How does a protein grip a surface that is both oily and polar? The site considered here, on the bacterial Clp protease adaptor ClpS, is mostly helical and sets leucine, valine and phenylalanine beside glutamine, asparagine and arginine. A binder must cover the nonpolar groups without stranding the polar ones away from water. All the structures and binding effects described here come from prediction rather than measurement.

The target sequence is: MAAVSLHRASSAGRPETIDSSRRDFGWRTILFNCDCHSFQQVAFQLVKAIRCDFQRGLALANVVHLTGSATVFKGSRERCEAVSEVLGAIGLRVTVDQ

The starting binder, a 121-residue nanobody, is: QVQLVESGGGLVQAGGSLRLSCTASGYTFSILYLAWYRQAPGKERELVAAILSDGLANYADSVKGRFTISRDNTKNTVSLQMDSLKPEDTAVYYCNALLYDSSTGRLYSFWGQGTQVTVSS

The two are predicted to dock like this:
């Protein structure tokens, strides 16, 4: 395998090879476009929700605007719902699905 | 100055495949995302797919399951693999980059020249 792969052989420092077949890792949080907030407001809320930097929040806000909706986070159900709660706190429309 | 150079367009029969490529160079700002748009005659330009720097991709409903966007950050290249092509996919395809200048807070959108994709029935 490539040396830069995130997927490592099980050696000392086994940081990763966690292949979960659990449905919880197939979840996503979908953010919908709205005219009620500025790109900056959405980006700041994304920084809080998914703990990304501001540039990534801006990128996601722009993609949501362009496509009408976009996946902004993937992970376990619990994490996706936590993200949804933070985004919803300022009135953004958000769904969680698999 | 920023340059986006597209390649890979052409003529293909329905059901066939094409792979578009776009290489970004000359930028000094952060690339927020790279995207492919398309424009068919008489229609408005529409987003096909966008990919963020960490690989998160989003697709138009009309191409989900058939098109795959990917990027190679070491070559600053974004690609669009187009499978199961339909005549409705006939369009000029444009590479697009959205850049952010953190020192001024400004966003910049850059476009390639476009590459023609023609899908014959």
């Amino acid at each position: 395998m490539a040396a830069v792969s995130l997927h490592r052989a099980s050696s000392a420092g086994r940081p990763e090879t966690i292949d979960s077949s659990r449905r919880d890792f197939g979840w996503r949080t979908i953010l919908f476009n709205c005219d009620c907030h500025s790109f900056q407001q959405v980006a700041f809320q994304l920084v809080k929700a998914i703990r990304c930097d501001f540039q990534r929040g801006l990128a996601l806000a722009n993609v949501v605007h362009l496509t009408g909706s976009a996946t902004v986070f993937k992970g376990s159900r619990e994490r996706c719902e936590a993200v949804s709660e933070v985004l919803g706190a300022i009135g953004l429309r958000v769904t969680v699905d698999q | 100055q920023v340059q986006l150079v597209e390649s890979g367009g052409g003529l293909v029969q329905a059901g066939g495949s094409l792979r578009l490529s776009c290489t970004a160079s000359g930028y000094t700002f952060s690339i927020l995302y790279l995207a492919w748009y398309r424009q068919a005659p008489g229609k408005e330009r529409e987003l096909v797919a966008a990919i963020l720097s960490d690989g998160l991709a989003n697709y138009a409903d009309s191409v989900k399951g058939r098109f795959t966007i990917s990027r190679d950050n070491t070559k600053n290249t974004v690609s669009l693999q187009m499978d199961s092509l339909k005549p409705e996919d006939t369009a000029v395809y444009y590479c697009n980059a959205l850049l952010y200048d953190s020192s001024t807070g400004r966003l910049y959108s850059f476009w390639g020249q476009g590459t023609q994709v023609t899908v014959s029935s």

Residues are numbered sequentially along each chain, not by an antibody scheme. Every substitution is in the binder, and each variant is compared with the working design, the best so far.

What effect do leucine 56 to tryptophan, asparagine 58 to glycine and leucine 107 to aspartate have on predicted affinity? In the binder's CDR2 loop, Leu56 rests on target Thr71, Val72 and Lys74, while Asn58 touches target Val63 and Ala70 and hydrogen-bonds to the Thr71 backbone. Leu107, in CDR3, grazes target Asn62. Predicted affinity decreases. The variant has no reliable pose, so any explanation is tentative, but glycine cannot supply that side-chain hydrogen bond.

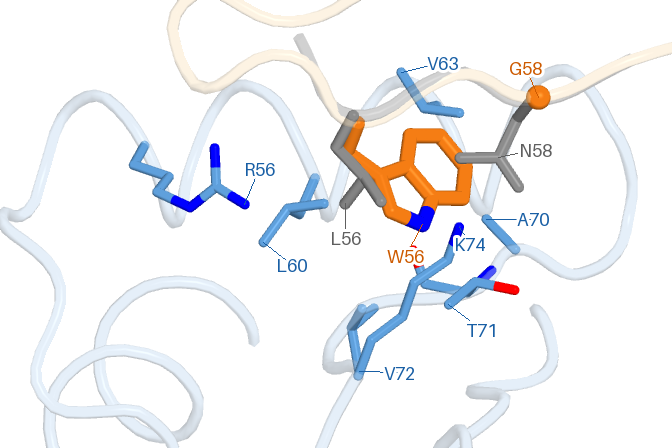
Leucine 56 to tryptophan and asparagine 58 to glycine near target Val63, Thr71 and Lys74, with old side chains gray, new ones orange and target residues blue. In every panel, a dashed line is a polar contact in that particular model; the discussion ignores those that don't recur across predictions.

Would the binder be predicted to bind better or worse after tyrosine 33 to phenylalanine and aspartate 54 to serine? Tyr33, in CDR1, lies against target Ala59 and Val63, and Asp54, in CDR2, forms a salt bridge with target Arg56. Worse, the prediction suggests, with no clear placement. Phenylalanine keeps the ring, so the lost charge is the likelier cause, though the missing hydroxyl could matter too.

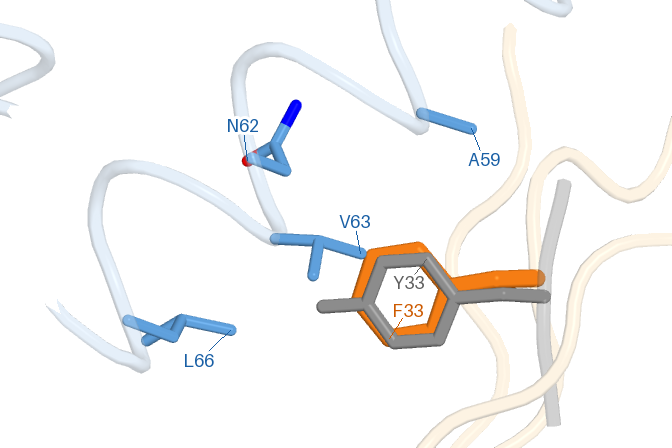
Tyrosine 33 to phenylalanine beside target Ala59, Val63 and Leu66.

What happens to modelled binding with leucine 32 to asparagine and alanine 50 to phenylalanine? Leu32, in CDR1, nestles against target Gln55, Leu58 and Ala59, and Ala50, in CDR2, just reaches target Val63. Predicted binding drops sharply, and the pose becomes uncertain. An amide may suit leucine's largely nonpolar niche poorly, or the new ring may crowd the interface.

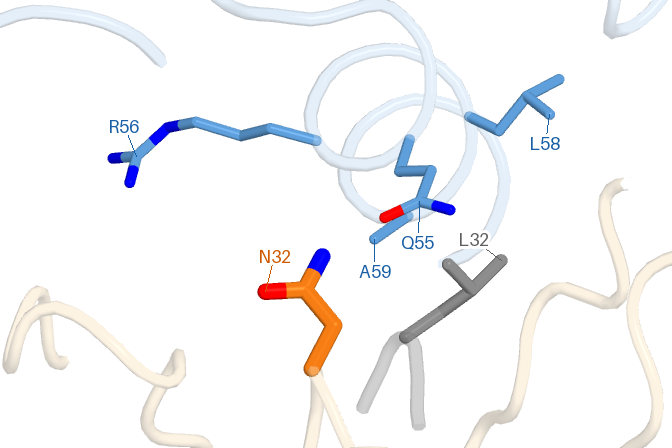
Leucine 32 to asparagine among target Gln55, Leu58 and Ala59.

Would tyrosine 33 to serine and leucine 107 to methionine be expected to raise or lower binding? The tyrosine covers target Ala59 and Val63, and the leucine brushes target Asn62. Lower it, most likely. No dependable complex emerges, but serine is probably too small to cover the surface that the ring did.

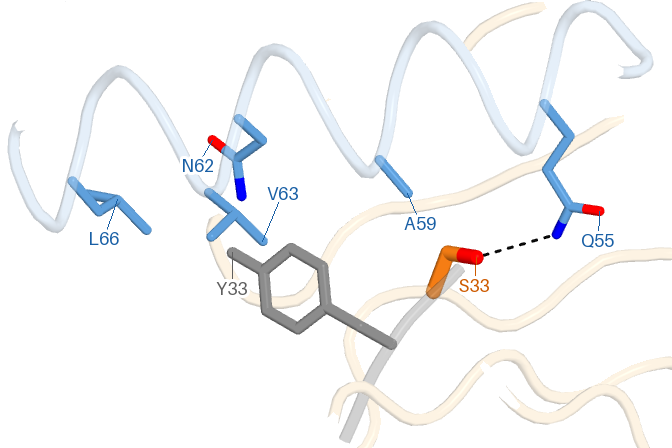
Tyrosine 33 to serine near target Ala59, Asn62 and Val63.

Is a variant with tyrosine 33 to tryptophan, leucine 52 to phenylalanine and leucine 56 to isoleucine predicted to bind more tightly? Tyr33 meets target Ala59 and Val63, Leu52 in CDR2 meets target Arg56, Ala59 and Leu60, and Leu56 meets target Thr71, Val72 and Lys74. No, it is predicted to bind less tightly, and its placement is unresolved. Two enlarged side chains around the same target alanine may be more than the space allows.

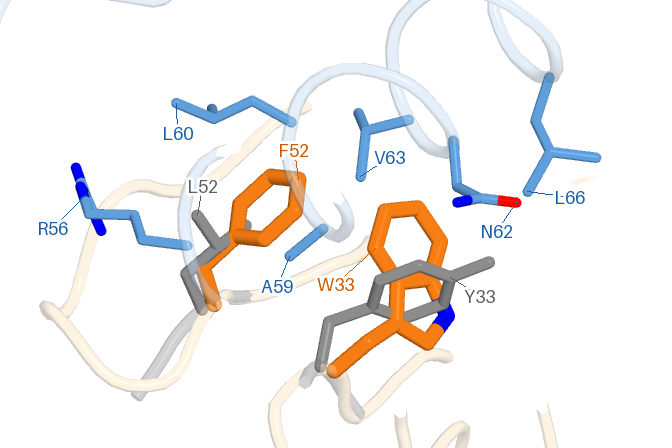
Leucine 52 to phenylalanine and tyrosine 33 to tryptophan near target Ala59, Leu60 and Val63.

What follows for target engagement from serine 30 to threonine, asparagine 58 to histidine and leucine 107 to methionine? Ser30, in CDR1, hydrogen-bonds to target Gln55, Asn58 touches target Val63, Ala70 and the Thr71 backbone, and Leu107 skims target Asn62. Engagement is predicted to strengthen, and this variant becomes the working design.

The binder shifts. Thr30 now leans on target Gln55, His58 keeps only target Val63, and Met107 reaches target Phe39, Leu58 and Asn62. Binder Tyr33 gains target Leu66, while binder Leu56 leaves its three former partners. Flexible methionine filling a nonpolar patch plausibly helps, but the three substitutions share the credit, and the same methionine did not rescue the variant with Ser33.

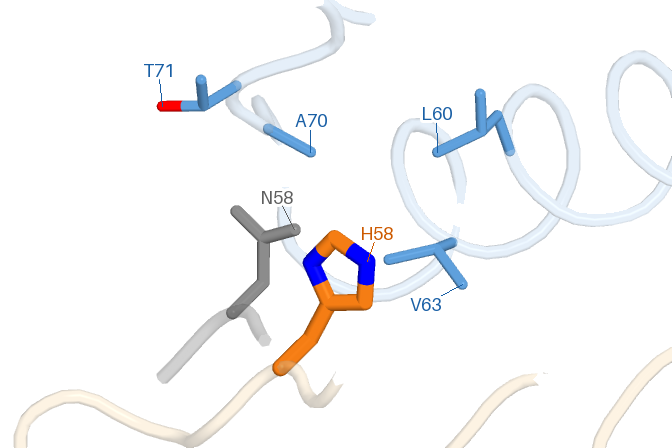
Asparagine 58 to histidine beside target Val63, Ala70 and Thr71.

How do aspartate 54 to serine and histidine 58 to phenylalanine affect computed affinity? The aspartate pairs with target Arg56, and the histidine sits on target Val63. Computed affinity decreases greatly, without a trustworthy pose. Phenylalanine seems a reasonable neighbor for valine, so suspicion again falls on removing the salt bridge.

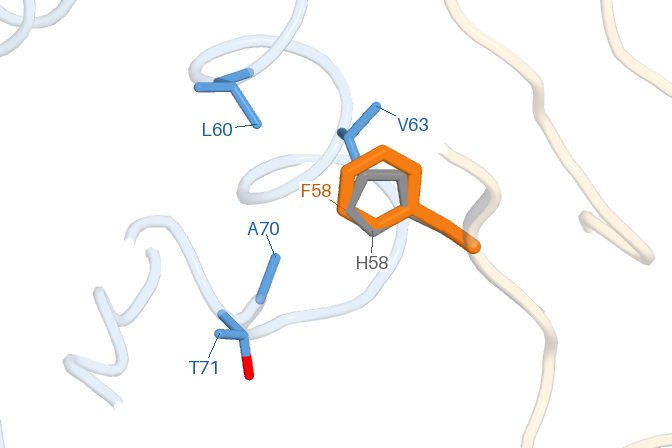
Histidine 58 to phenylalanine near target Leu60, Val63 and Ala70.

Would predicted binding be better or worse after leucine 52 to valine and histidine 58 to tryptophan? Leu52 now contacts target Ala59 and Leu60, and His58 contacts target Val63. Neither: it is predicted to be similar, and the working design stays. In a shifted pose, Val52 only grazes target Ala59 and Val63, while Trp58 spreads over target Leu60, Val63 and Ala70. Binder Tyr33 gains target Asn62, but binder Leu32 loses target Gln55 and binder Tyr100 loses target Phe54. The gains and losses may simply cancel.

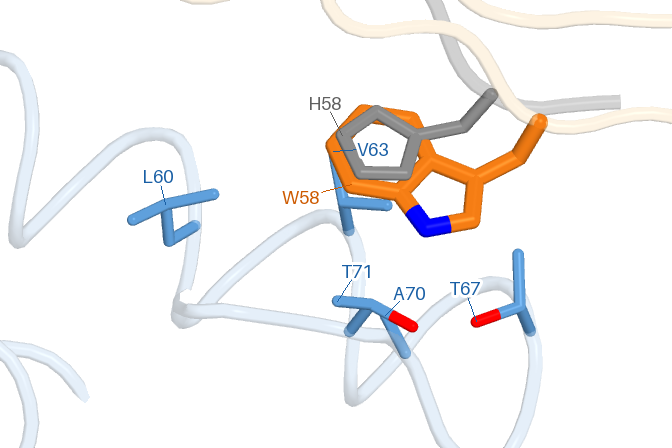
Histidine 58 to tryptophan beside target Leu60, Val63 and Ala70.

What happens with threonine 30 to serine, tyrosine 33 to aspartate and histidine 58 to aspartate? Thr30 touches target Gln55, Tyr33 touches target Val63 and Leu66, and His58 also touches that valine. Binding is expected to fall steeply, and no convincing pose is found. Two carboxylates facing nonpolar surface would probably shed water without finding a charged partner.

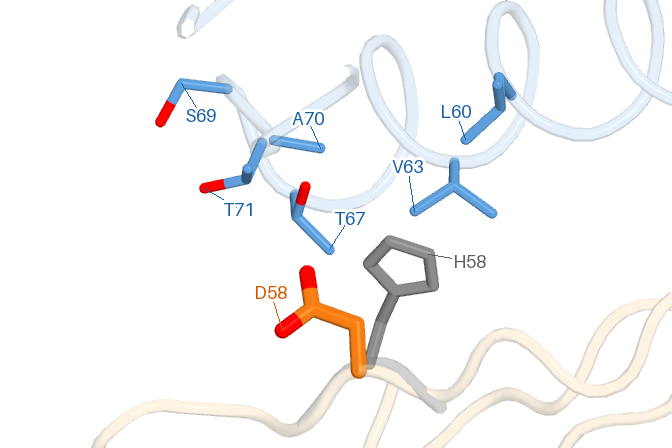
Histidine 58 to aspartate near target Leu60, Val63 and Ala70.

Would leucine 32 to isoleucine and glycine 105 to arginine be expected to raise or lower binding? Leu32 fits against target Gln55, Leu58 and Ala59, and the backbone of Gly105, in CDR3, hydrogen-bonds to target Gln40. Lower it greatly, by prediction, leaving the pose in doubt. Isoleucine branches closer to the backbone and may fit differently, while arginine may disturb a loop shape that glycine permits.

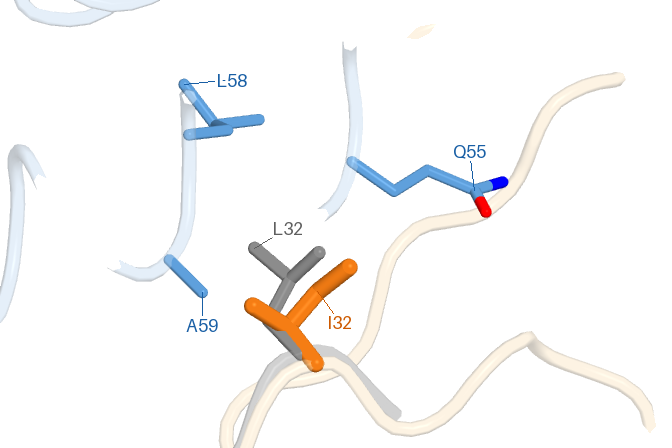
Leucine 32 to isoleucine among target Gln55, Leu58 and Ala59.

Is the variant with tyrosine 33 to histidine and glycine 105 to leucine predicted to bind more tightly? The tyrosine spans target Val63 and Leu66, and the glycine makes its backbone bond to target Gln40. No, far less tightly in the model, which cannot place it securely. Histidine offers a smaller, more polar ring, and the loop may again miss its glycine.

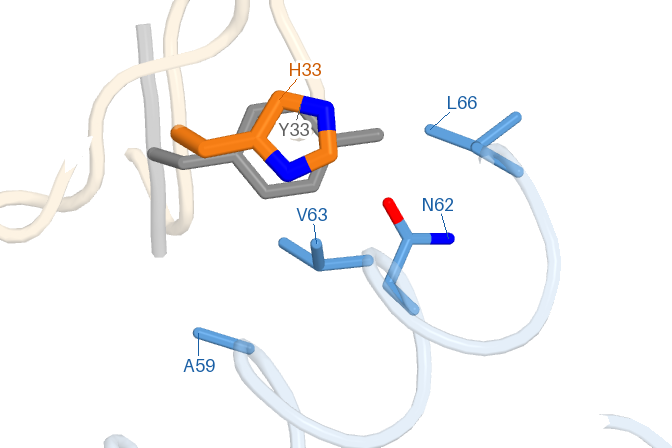
Tyrosine 33 to histidine near target Val63 and Leu66.

What do threonine 30 to glutamine and leucine 56 to aspartate mean for engagement? Thr30 rests on target Gln55, and Leu56 now makes only glancing contact with target Arg56 and Leu60. Predicted engagement is much stronger, and both substitutions enter the working design.

The pose shifts again. Gln30 stays on target Gln55, while Asp56 lies against target Arg56 and forms a salt bridge with it. An underused leucine has become a second acidic partner for the arginine, alongside binder Asp54. That probably explains much of the gain, although the glutamine may contribute.

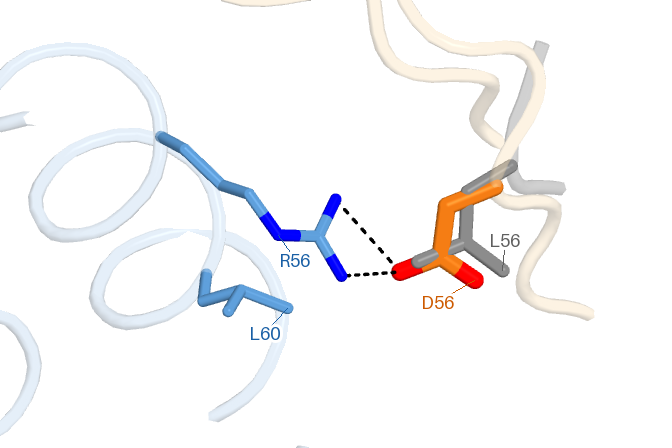
Leucine 56 to aspartate beside target Arg56 and Leu60.

How does modelled affinity respond to glutamine 30 to aspartate, isoleucine 31 to threonine and methionine 107 to threonine? Gln30 touches target Gln55, its CDR1 neighbor Ile31 has no consistent target contact, and Met107 lies on target Phe39 and Leu58. Predicted affinity decreases markedly, with no settled pose. Threonine probably cannot match methionine's reach, and the new aspartate loses glutamine's length while adding a charge.

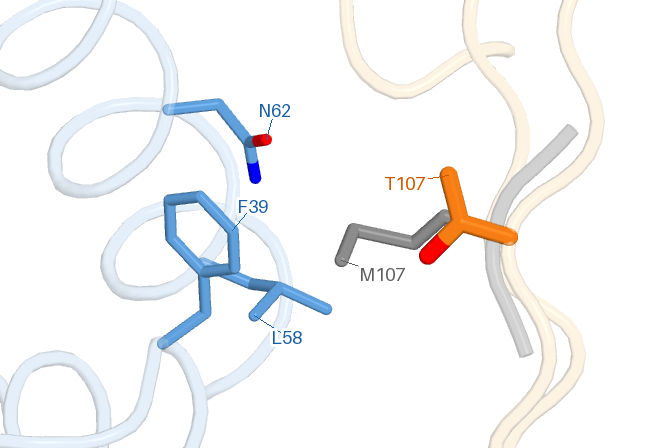
Methionine 107 to threonine near target Phe39, Leu58 and Asn62.

Would the binder be expected to do better or worse after leucine 32 to tyrosine and aspartate 54 to leucine? Leu32 occupies its niche by target Gln55, Leu58 and Ala59, and Asp54 pairs with target Arg56. Much worse, it is predicted, and the arrangement is unclear. Tyrosine may overfill the niche, and leucine cannot form a salt bridge.

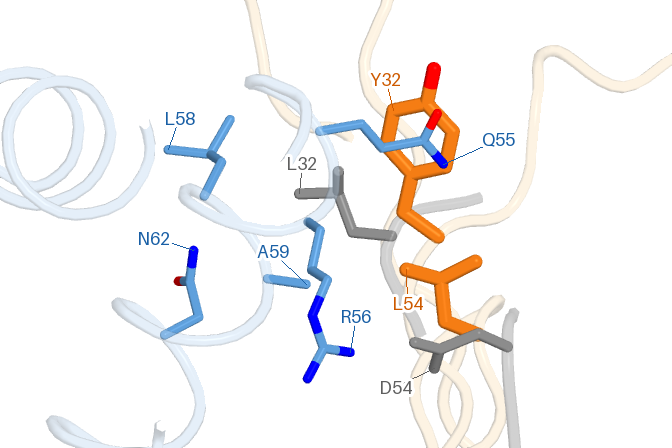
Leucine 32 to tyrosine and aspartate 54 to leucine near target Gln55, Arg56 and Ala59.

What happens to predicted binding with leucine 32 to isoleucine and tyrosine 100 to arginine? Leu32 touches target Gln55, Leu58 and Ala59, and Tyr100, in CDR3, lies against target Phe54 and Leu58. Modelled binding goes far down, with no firm placement. Arginine would bring charge to a nonpolar patch, though isoleucine, now part of two large losses, could also be responsible.

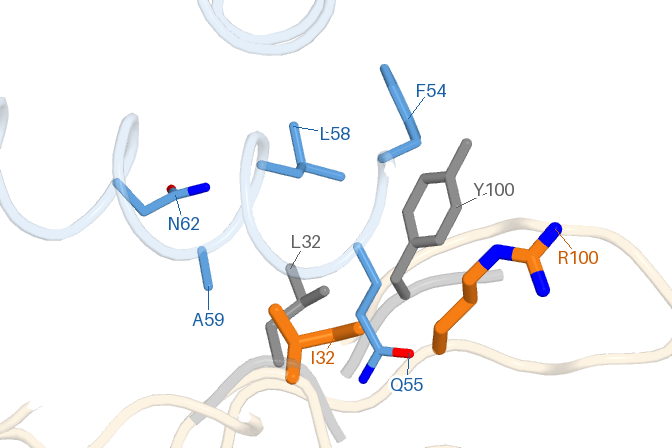
Leucine 32 to isoleucine and tyrosine 100 to arginine near target Phe54, Leu58 and Ala59.

Would aspartate 56 to leucine, histidine 58 to asparagine and methionine 107 to leucine be expected to raise or lower binding? Asp56 pairs with target Arg56, His58 touches target Val63, and Met107 covers target Phe39 and Leu58. Lower it substantially, the prediction says, without a credible pose. These reversions leave Gln30 as the only difference from the start, so the glutamine alone seems unable to sustain the improvement.

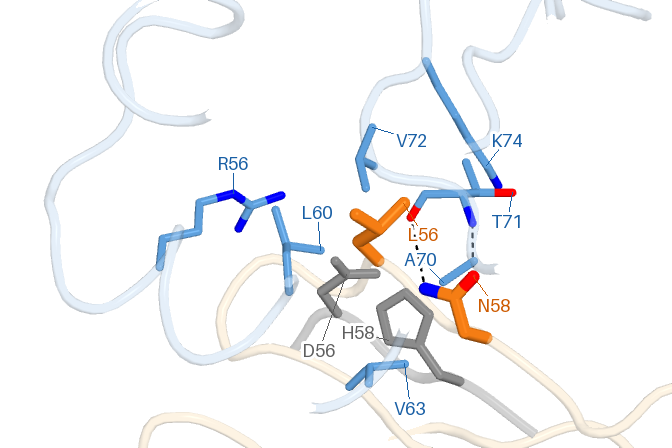
Aspartate 56 to leucine and histidine 58 to asparagine near target Arg56, Val63 and Thr71.

The best design overall carries Gln30, Asp56, His58 and Met107. It has a confidently modelled interface and is predicted to bind far better than the start. Its sequence is: QVQLVESGGGLVQAGGSLRLSCTASGYTFQILYLAWYRQAPGKERELVAAILSDGDAHYADSVKGRFTISRDNTKNTVSLQMDSLKPEDTAVYYCNALLYDSSTGRMYSFWGQGTQVTVSS

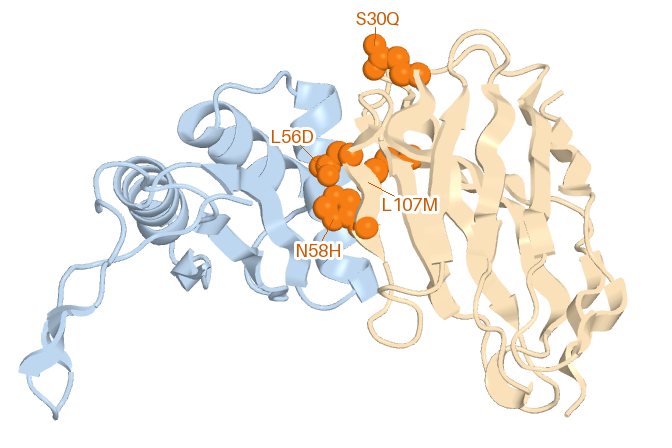
The final complex, with the target pale blue, the binder pale orange and the side chains that differ from the start as orange spheres.

So what does this target want? The predictions favor two acidic side chains, binder Asp54 and Asp56, facing target Arg56, with close nonpolar packing around them. On the binder, that means Leu32 against target Leu58 and Ala59, Tyr33 over target Val63 and Leu66, Tyr100 on target Phe54 and Leu58, and a long, flexible Met107 reaching target Phe39. Binder Gln30, Leu52 and Leu98 complete the interface at target Gln55, Leu60 and Asn62, respectively. Binder position 58 accommodates a ring over target Val63, either histidine or, together with Val52, tryptophan.

The predictions disfavor removing either aspartate, placing charges against nonpolar surface, and replacing binder Leu32, Tyr33 or Gly105, even with a close relative in the first two cases. Because the substitutions always come in groups, these preferences remain inferences about each position.